A surface rich in methionine, leucine and isoleucine, interspersed with acidic side chains, poses a double chemical problem: a binder must cover flexible, oily groups without stranding charges away from water. Such is this largely helical site on a DUF4252 domain-containing protein from Flavobacterium, and the binder is a nanobody. Every structure and binding effect described here is computed, not measured.

Target sequence: MKKPITLFLVLASFIFGFAQNLKALQTDAQIMYDNAITLDLDKILDQTYPKVFEIASREQMKDVLNEAFNNEAMTIRLVKIDPKFTFGEIKKIGNQTFCVFEHENKMTMAFKEDMGESAEMMLEMIKESMGASEATYDDKTFTFTIQKRAKVLAVSDELTNNTWKFVNIEKDGSLIQMLFDETIIKQLGLN

Starting nanobody: EVQLVESGGGQVETGGSLRLSCQASGSILGLSRMAWFRQRPGKEREFVATIDPFIFLKTYGSSVKGRFTISRDNAKSTVYLQMNSLKPEDTAVYYCYAKSANSESWGQGTQVTVSS

Residues are numbered sequentially along each chain, not by an antibody scheme. All mutations are in the binder, and each candidate is built from and compared with the running best, initially the starting nanobody.

Problem: In CDR2, binder L57 rests against target I126. What follows from L to M at position 57?

Solution: The candidate ranks lower and is set aside. It cannot be placed reliably on the target, so contacts offer no explanation. Methionine is also hydrophobic, but may lack the branched shape that suits this spot.

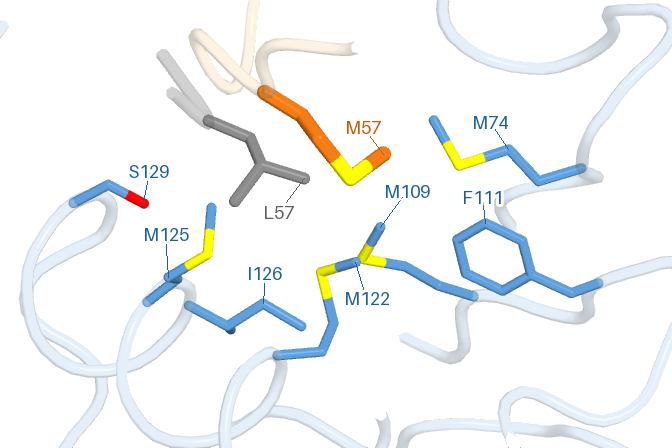
L to M at position 57 near target M109, I126 and S129, with the old side chain gray, the new one orange and target residues blue. These views use one predicted model apiece and draw its polar contacts as dashes; the description keeps to bonds found in a majority of the models.

Problem: Binder G30 in CDR1 grazes target A56, Q60 and V64, while F56 in CDR2 lies against target E170. How does G to A at position 30 fare together with F to G at position 56?

Solution: The modelled interface improves greatly, and this becomes the running best. A30 settles against target Q60, G56 only brushes target S129 and M130, and binder K65 gains a salt bridge to target E128. Adding a methyl group may fill a gap, and removing a ring beside an acid may relieve crowding, but their shares cannot be separated.

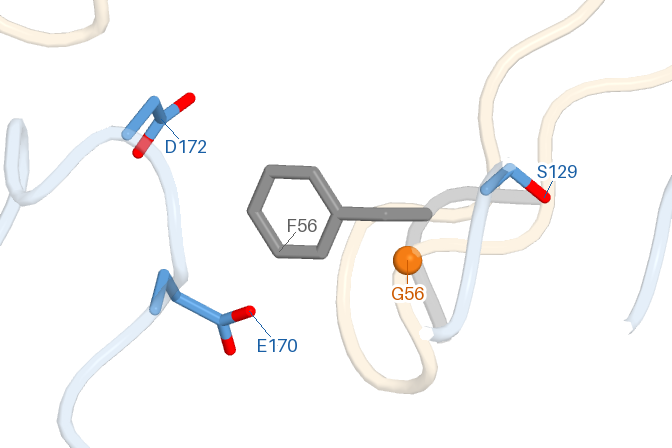
F to G at position 56, with target S129, E170 and D172.

Problem: Neither binder D52 in CDR2 nor N102 in CDR3 keeps a lasting hold on the target. What comes of D to Y at position 52 with N to K at position 102?

Solution: The pair is predicted to be advantageous and is carried forward. Y52 meets target M74, and K102 just reaches target D63. An aromatic ring suits methionine and a positive charge suits aspartate, so either could contribute.

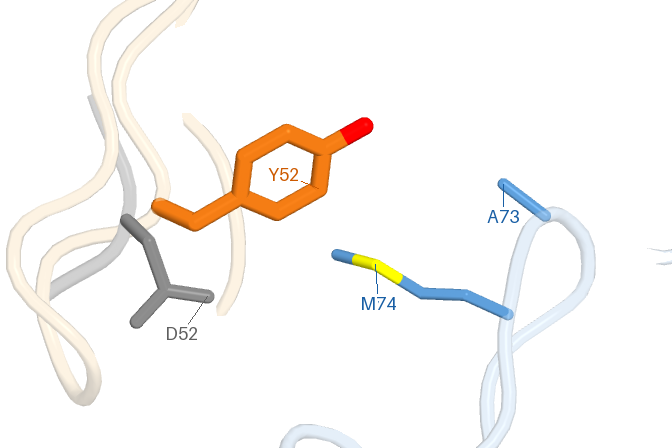
D to Y at position 52, with target A73 and M74.

Problem: In CDR2, binder L57 contacts target I126 and M130, and T59 contacts target M122 and M125. What is the effect of L to D at position 57 plus T to P at position 59?

Solution: This candidate ranks far lower and is dropped, with no trustworthy binding arrangement. A carboxylate among oily groups is costly to bury, and proline may distort the backbone; either could be responsible.

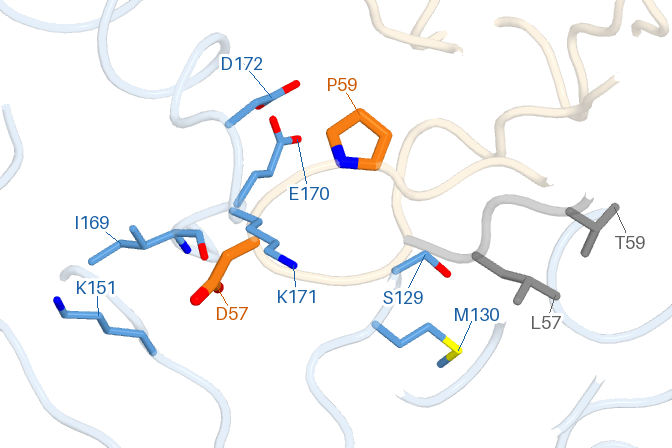
L to D at position 57 and T to P at position 59, overlaid on the earlier design's pose, with target S129, M130 and E170.

Problem: Binder S27 in CDR1 touches target I55, and T59 lies on target M122 and M125. How does S to P at position 27 fare with T to Y at position 59?

Solution: The pair is predicted to be tolerated, ranking about level, and the running best stays. Both new residues keep their predecessors' partners. Binder L57 gains target M74 and M109, while binder I55 loses target M109 and the K65 salt bridge to target E128 disappears, so gains and losses may cancel.

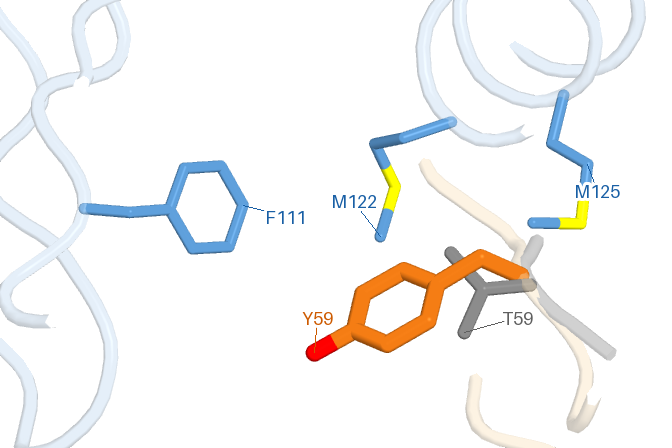
T to Y at position 59, with target F111, M122 and M125.

Problem: Binder Y52 covers target M74, and its CDR2 neighbour F54 sits against target L65, A68 and F69. What happens with Y to S at position 52 and F to L at position 54?

Solution: The modelled interface deteriorates, and neither mutation is kept. S52 loses hold of the target, while L54 contacts target V64, L65 and A68 but not F69. Replacing both rings with smaller groups probably leaves less hydrophobic surface covered.

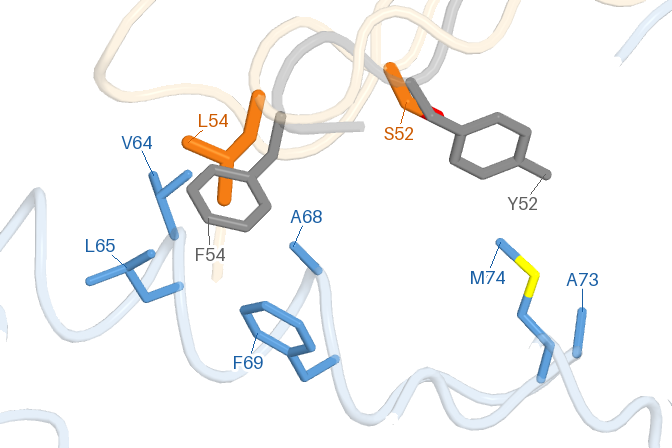
Y to S at position 52 and F to L at position 54, with target L65, A68, F69 and M74.

Problem: In CDR1, binder L29 leans on target I55. What does L to F at position 29 do?

Solution: It is predicted to destabilize the complex severely and is discarded. No dependable placement emerges, so the cause is uncertain, though the rigid ring may be too bulky for the space leucine occupies.

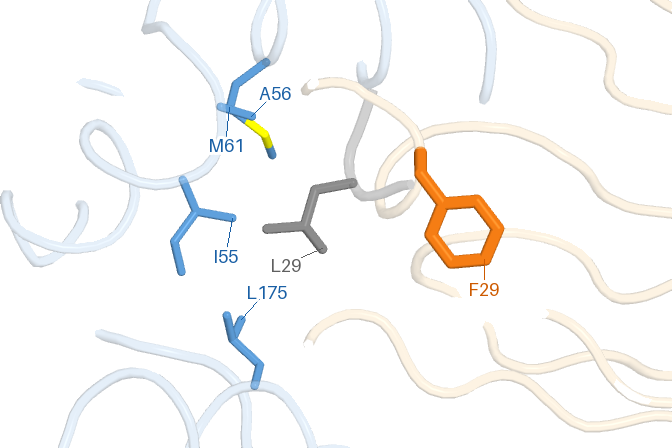
L to F at position 29, overlaid on the earlier design's pose, with target I55, A56, M61 and L175.

Problem: Binder F54 contacts target L65, A68 and F69, and L57 contacts target I126 and M130. How does F to L at position 54 fare with L to K at position 57?

Solution: The candidate ranks much lower and is not kept; its position on the target is unresolved. L54 still allowed a defined complex when paired with S52, which casts suspicion on lysine's charge amid nonpolar groups without isolating it.

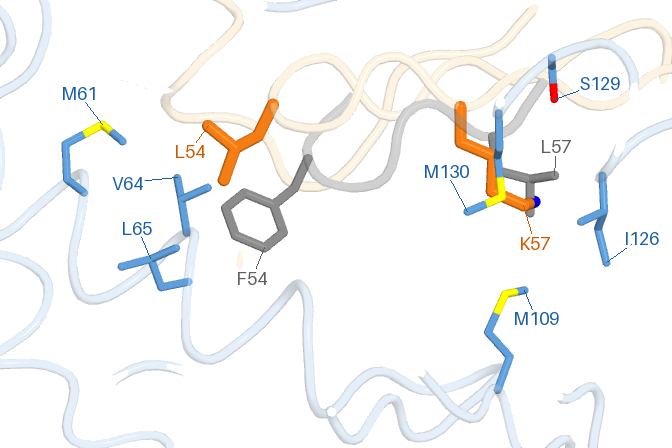
F to L at position 54 and L to K at position 57, overlaid on the earlier design's pose, with target L65, M109, I126 and M130.

Problem: Binder I55 in CDR2 nestles against the target's strand residues I76 and M109. What results from I to R at position 55?

Solution: The mutation is predicted to be highly damaging and is left behind. R55 only skims target M130, N168 and E170, and binder R72 loses its salt bridge to target E170. Arginine apparently gives up hydrophobic burial without gaining a firm charge pair.

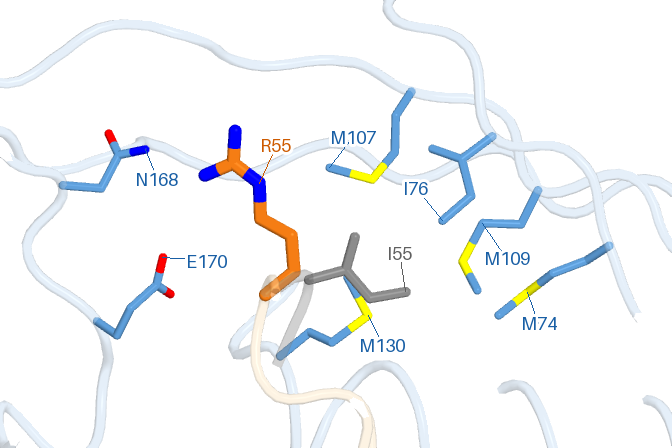
I to R at position 55, with target I76, M109, M130 and E170.

Problem: Binder L57 lies against target I126 and M130. What about L to Y at position 57?

Solution: The modelled interface deteriorates sharply, so leucine stays. Y57 reaches target M74, M109, F111 and M122 instead. Despite some new contacts elsewhere, binder K58 loses its backbone hydrogen bond to target S129, F54 loses target F69, and I55 loses target M109. The larger ring seems to make room by displacing its loop.

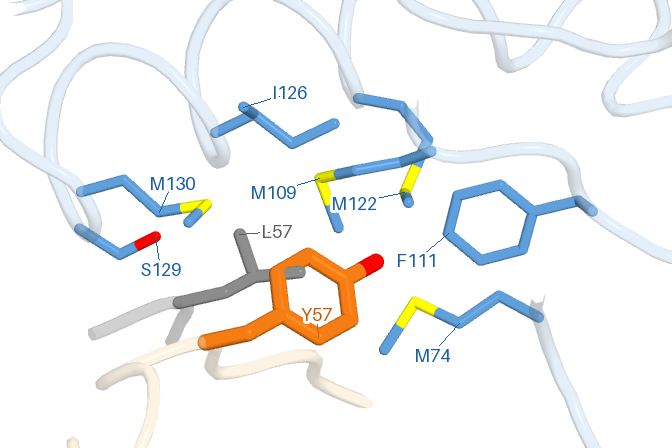
L to Y at position 57, with target M74, M109, F111, M122 and I126.

Problem: Binder S100 in CDR3 has no consistent partner on the target. What is the effect of S to G at position 100?

Solution: It is predicted to stabilize the complex, giving a new running best. G100 itself merely grazes target E67. Elsewhere, binder S27 gains a hydrogen bond to the backbone of target I55, S32 gains target A68, and F54 trades target F69 for M61, while binder I55 loses target M109. Glycine's flexibility may let the loops reseat.

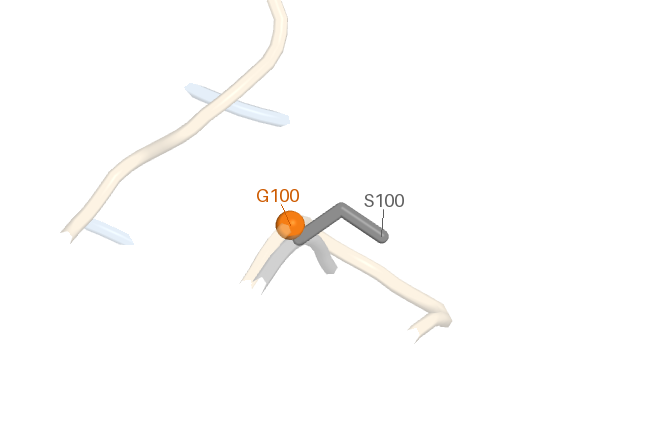
S to G at position 100, with no target residue near enough to draw.

Problem: In CDR2, binder I51 makes no regular target contact, while L57 now touches target M109, I126 and M130. What follows from I to F at position 51 with L to R at position 57?

Solution: The candidate ranks far lower and is dropped, lacking a credible docked structure. Arginine probably suits this oily patch poorly, although F51 could also disturb the nanobody's own packing.

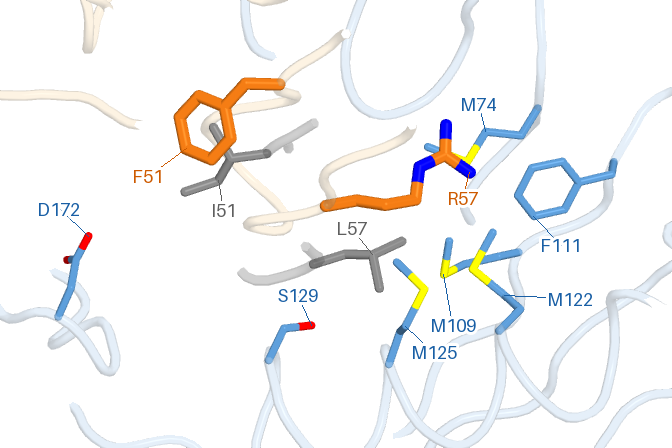
I to F at position 51 and L to R at position 57, with target M109, F111, M122 and S129.

Problem: Binder S32 in CDR1 sits against target E67 and A68, and I51 has no stable target partner. How does S to R at position 32 fare with I to L at position 51?

Solution: The pair is predicted to be very damaging and is not retained. R32 forms a salt bridge with target E67 but no longer touches A68, and L51 stays unengaged. Binder F54 loses target M61 and V64 while regaining F69, and L57 loses target M109. Arginine's bulk may cost more than its charge earns, though L51 is not cleared.

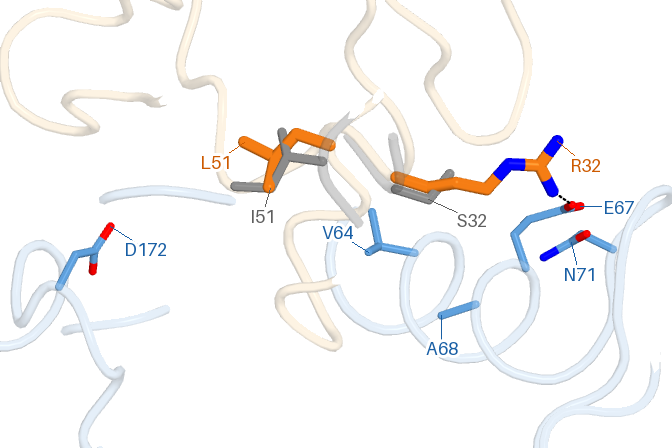
S to R at position 32 and I to L at position 51, with target V64, E67 and A68.

Problem: Binder A30 lightly touches target Q60 and V64, as G100 does target E67. What comes of A to G at position 30 with G to S at position 100?

Solution: This double reversal ranks lower, leaving the running best unchanged. G30 only brushes target V64, and S100 disengages. Binder S32 loses target A68 and F54 trades target M61 for F69, undoing shifts that came with G100. The part played by position 30 remains unclear.

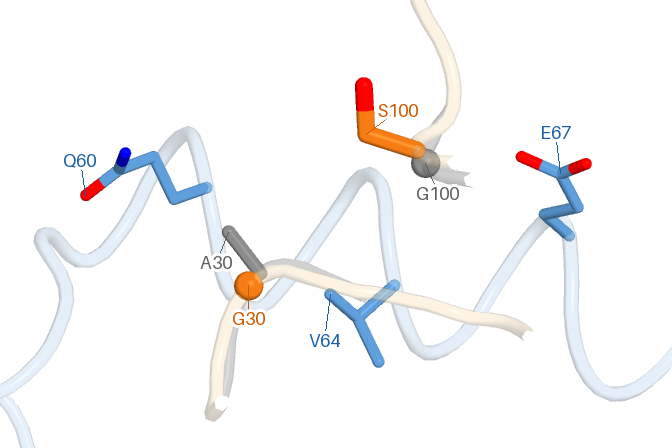
A to G at position 30 and G to S at position 100, with target Q60, V64 and E67.

Problem: Binder S27 rests on target I55 and hydrogen bonds to its backbone. What does S to D at position 27 do?

Solution: It is predicted to destabilize the complex and is set aside. D27 makes only glancing contact with target I55 and A56, the hydrogen bond is gone, and binder L57 loses target M109. A charge likely sits poorly beside these nonpolar residues.

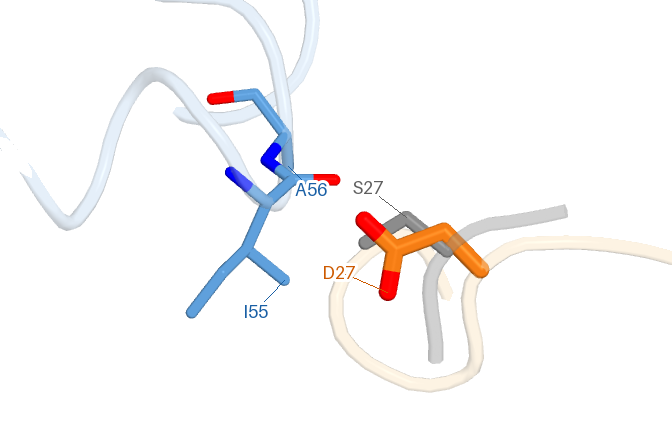
S to D at position 27, with target I55 and A56.

Problem: Binder Y52 contacts target M74, and K99 in CDR3 forms a salt bridge with target E67. What happens with Y to V at position 52 and K to H at position 99?

Solution: The modelled interface deteriorates greatly, and both mutations are dropped. V52 still touches target M74 and H99 touches target E67, but the salt bridge is lost. Shorter, mostly neutral histidine is a plausible cause, though valine's smaller surface may contribute.

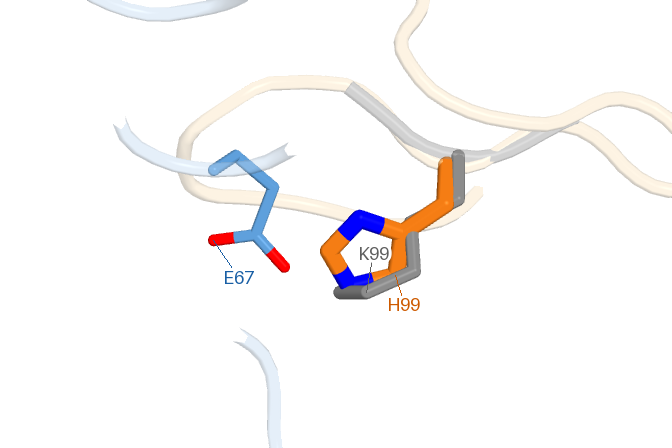
K to H at position 99, with target E67.

Problem: Binder A30 grazes target Q60 and V64, while S103 in CDR3 has no persistent target contact. How does A to V at position 30 fare with S to T at position 103?

Solution: The candidate ranks higher and becomes the running best. V30 lies firmly against target Q60, T103 stays off the interface, and binder S27 lets go of target I55. Valine's fuller fit is the more visible explanation, but an indirect effect of threonine is possible.

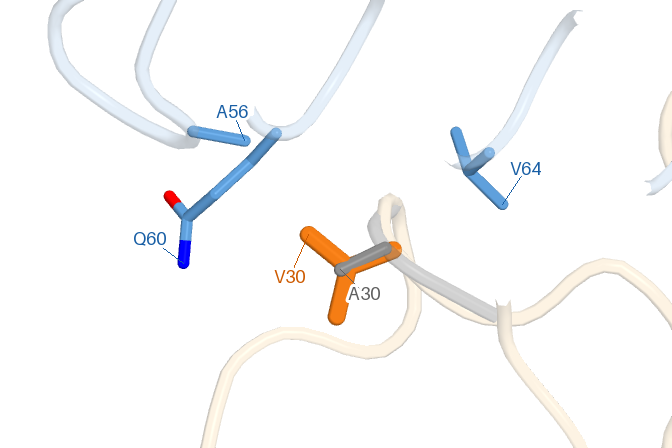
A to V at position 30, with target A56, Q60 and V64.

Problem: Binder L31 in CDR1 just brushes target V64, and F54 lies against target M61, V64, L65 and A68. What results from L to T at position 31 with F to Y at position 54?

Solution: The pair is predicted to destabilize the complex strongly and is not kept. T31 presses on target V64. Y54 hydrogen bonds to target N168 and contacts target L65, A68 and F69, leaving M61 and V64. CDR1 shifts too, with L29 losing target I55 and L175, and V30 trading target Q60 for I55 and M178. The hydroxyl may pull the ring out of place, or T31 may reshape CDR1.

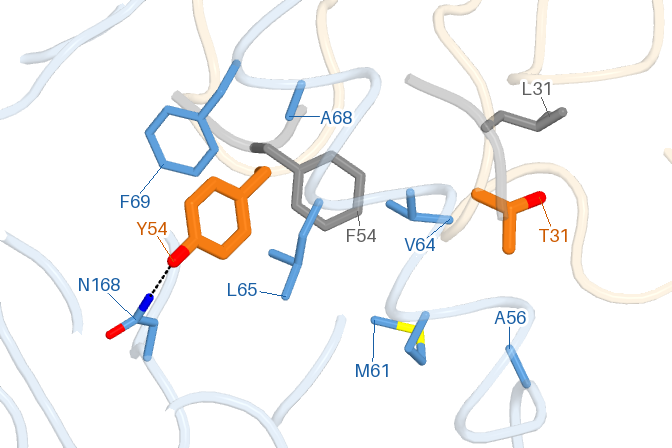
L to T at position 31 and F to Y at position 54, with target M61, V64, L65, F69 and N168.

The best design overall carries V30, Y52, G56, G100, K102 and T103. It ranks far higher than the starting nanobody, and its interface is predicted with confidence.

Final nanobody: EVQLVESGGGQVETGGSLRLSCQASGSILVLSRMAWFRQRPGKEREFVATIYPFIGLKTYGSSVKGRFTISRDNAKSTVYLQMNSLKPEDTAVYYCYAKGAKTESWGQGTQVTVSS

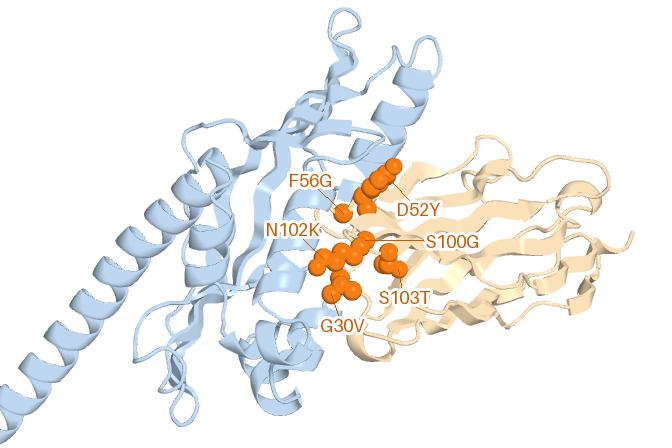
The whole final complex, with the target pale blue, the binder pale orange and side chains that differ from the start shown as orange spheres.

The predictions favor a closely fitted hydrophobic core led by CDR2: binder F54 on target M61, V64, L65 and A68, I55 on target I76 and M107, L57 on target M109, I126 and M130, and Y52 on target M74. In CDR1 they favor leucine at position 29 against target I55 and L175, a compact nonpolar group at 30 beside target Q60, and a small residue at 32. Glycine suits position 100, and the best design also has it at 56. Around this core, positive binder residues meet the target's acids: K99 with E67, K102 with D63, and the framework's K65 with E124 and E128 and R72 with E170 and D172.

The predictions disfavor charge at binder positions 27, 55 and 57, aromatic bulk at 29 and 57, and even methionine at 57. Replacing F54, Y52, S32 or K99 also looks risky, although each was replaced only alongside another mutation. A new salt bridge or hydrogen bond is not expected to pay if the hydrophobic fit shifts to accommodate it.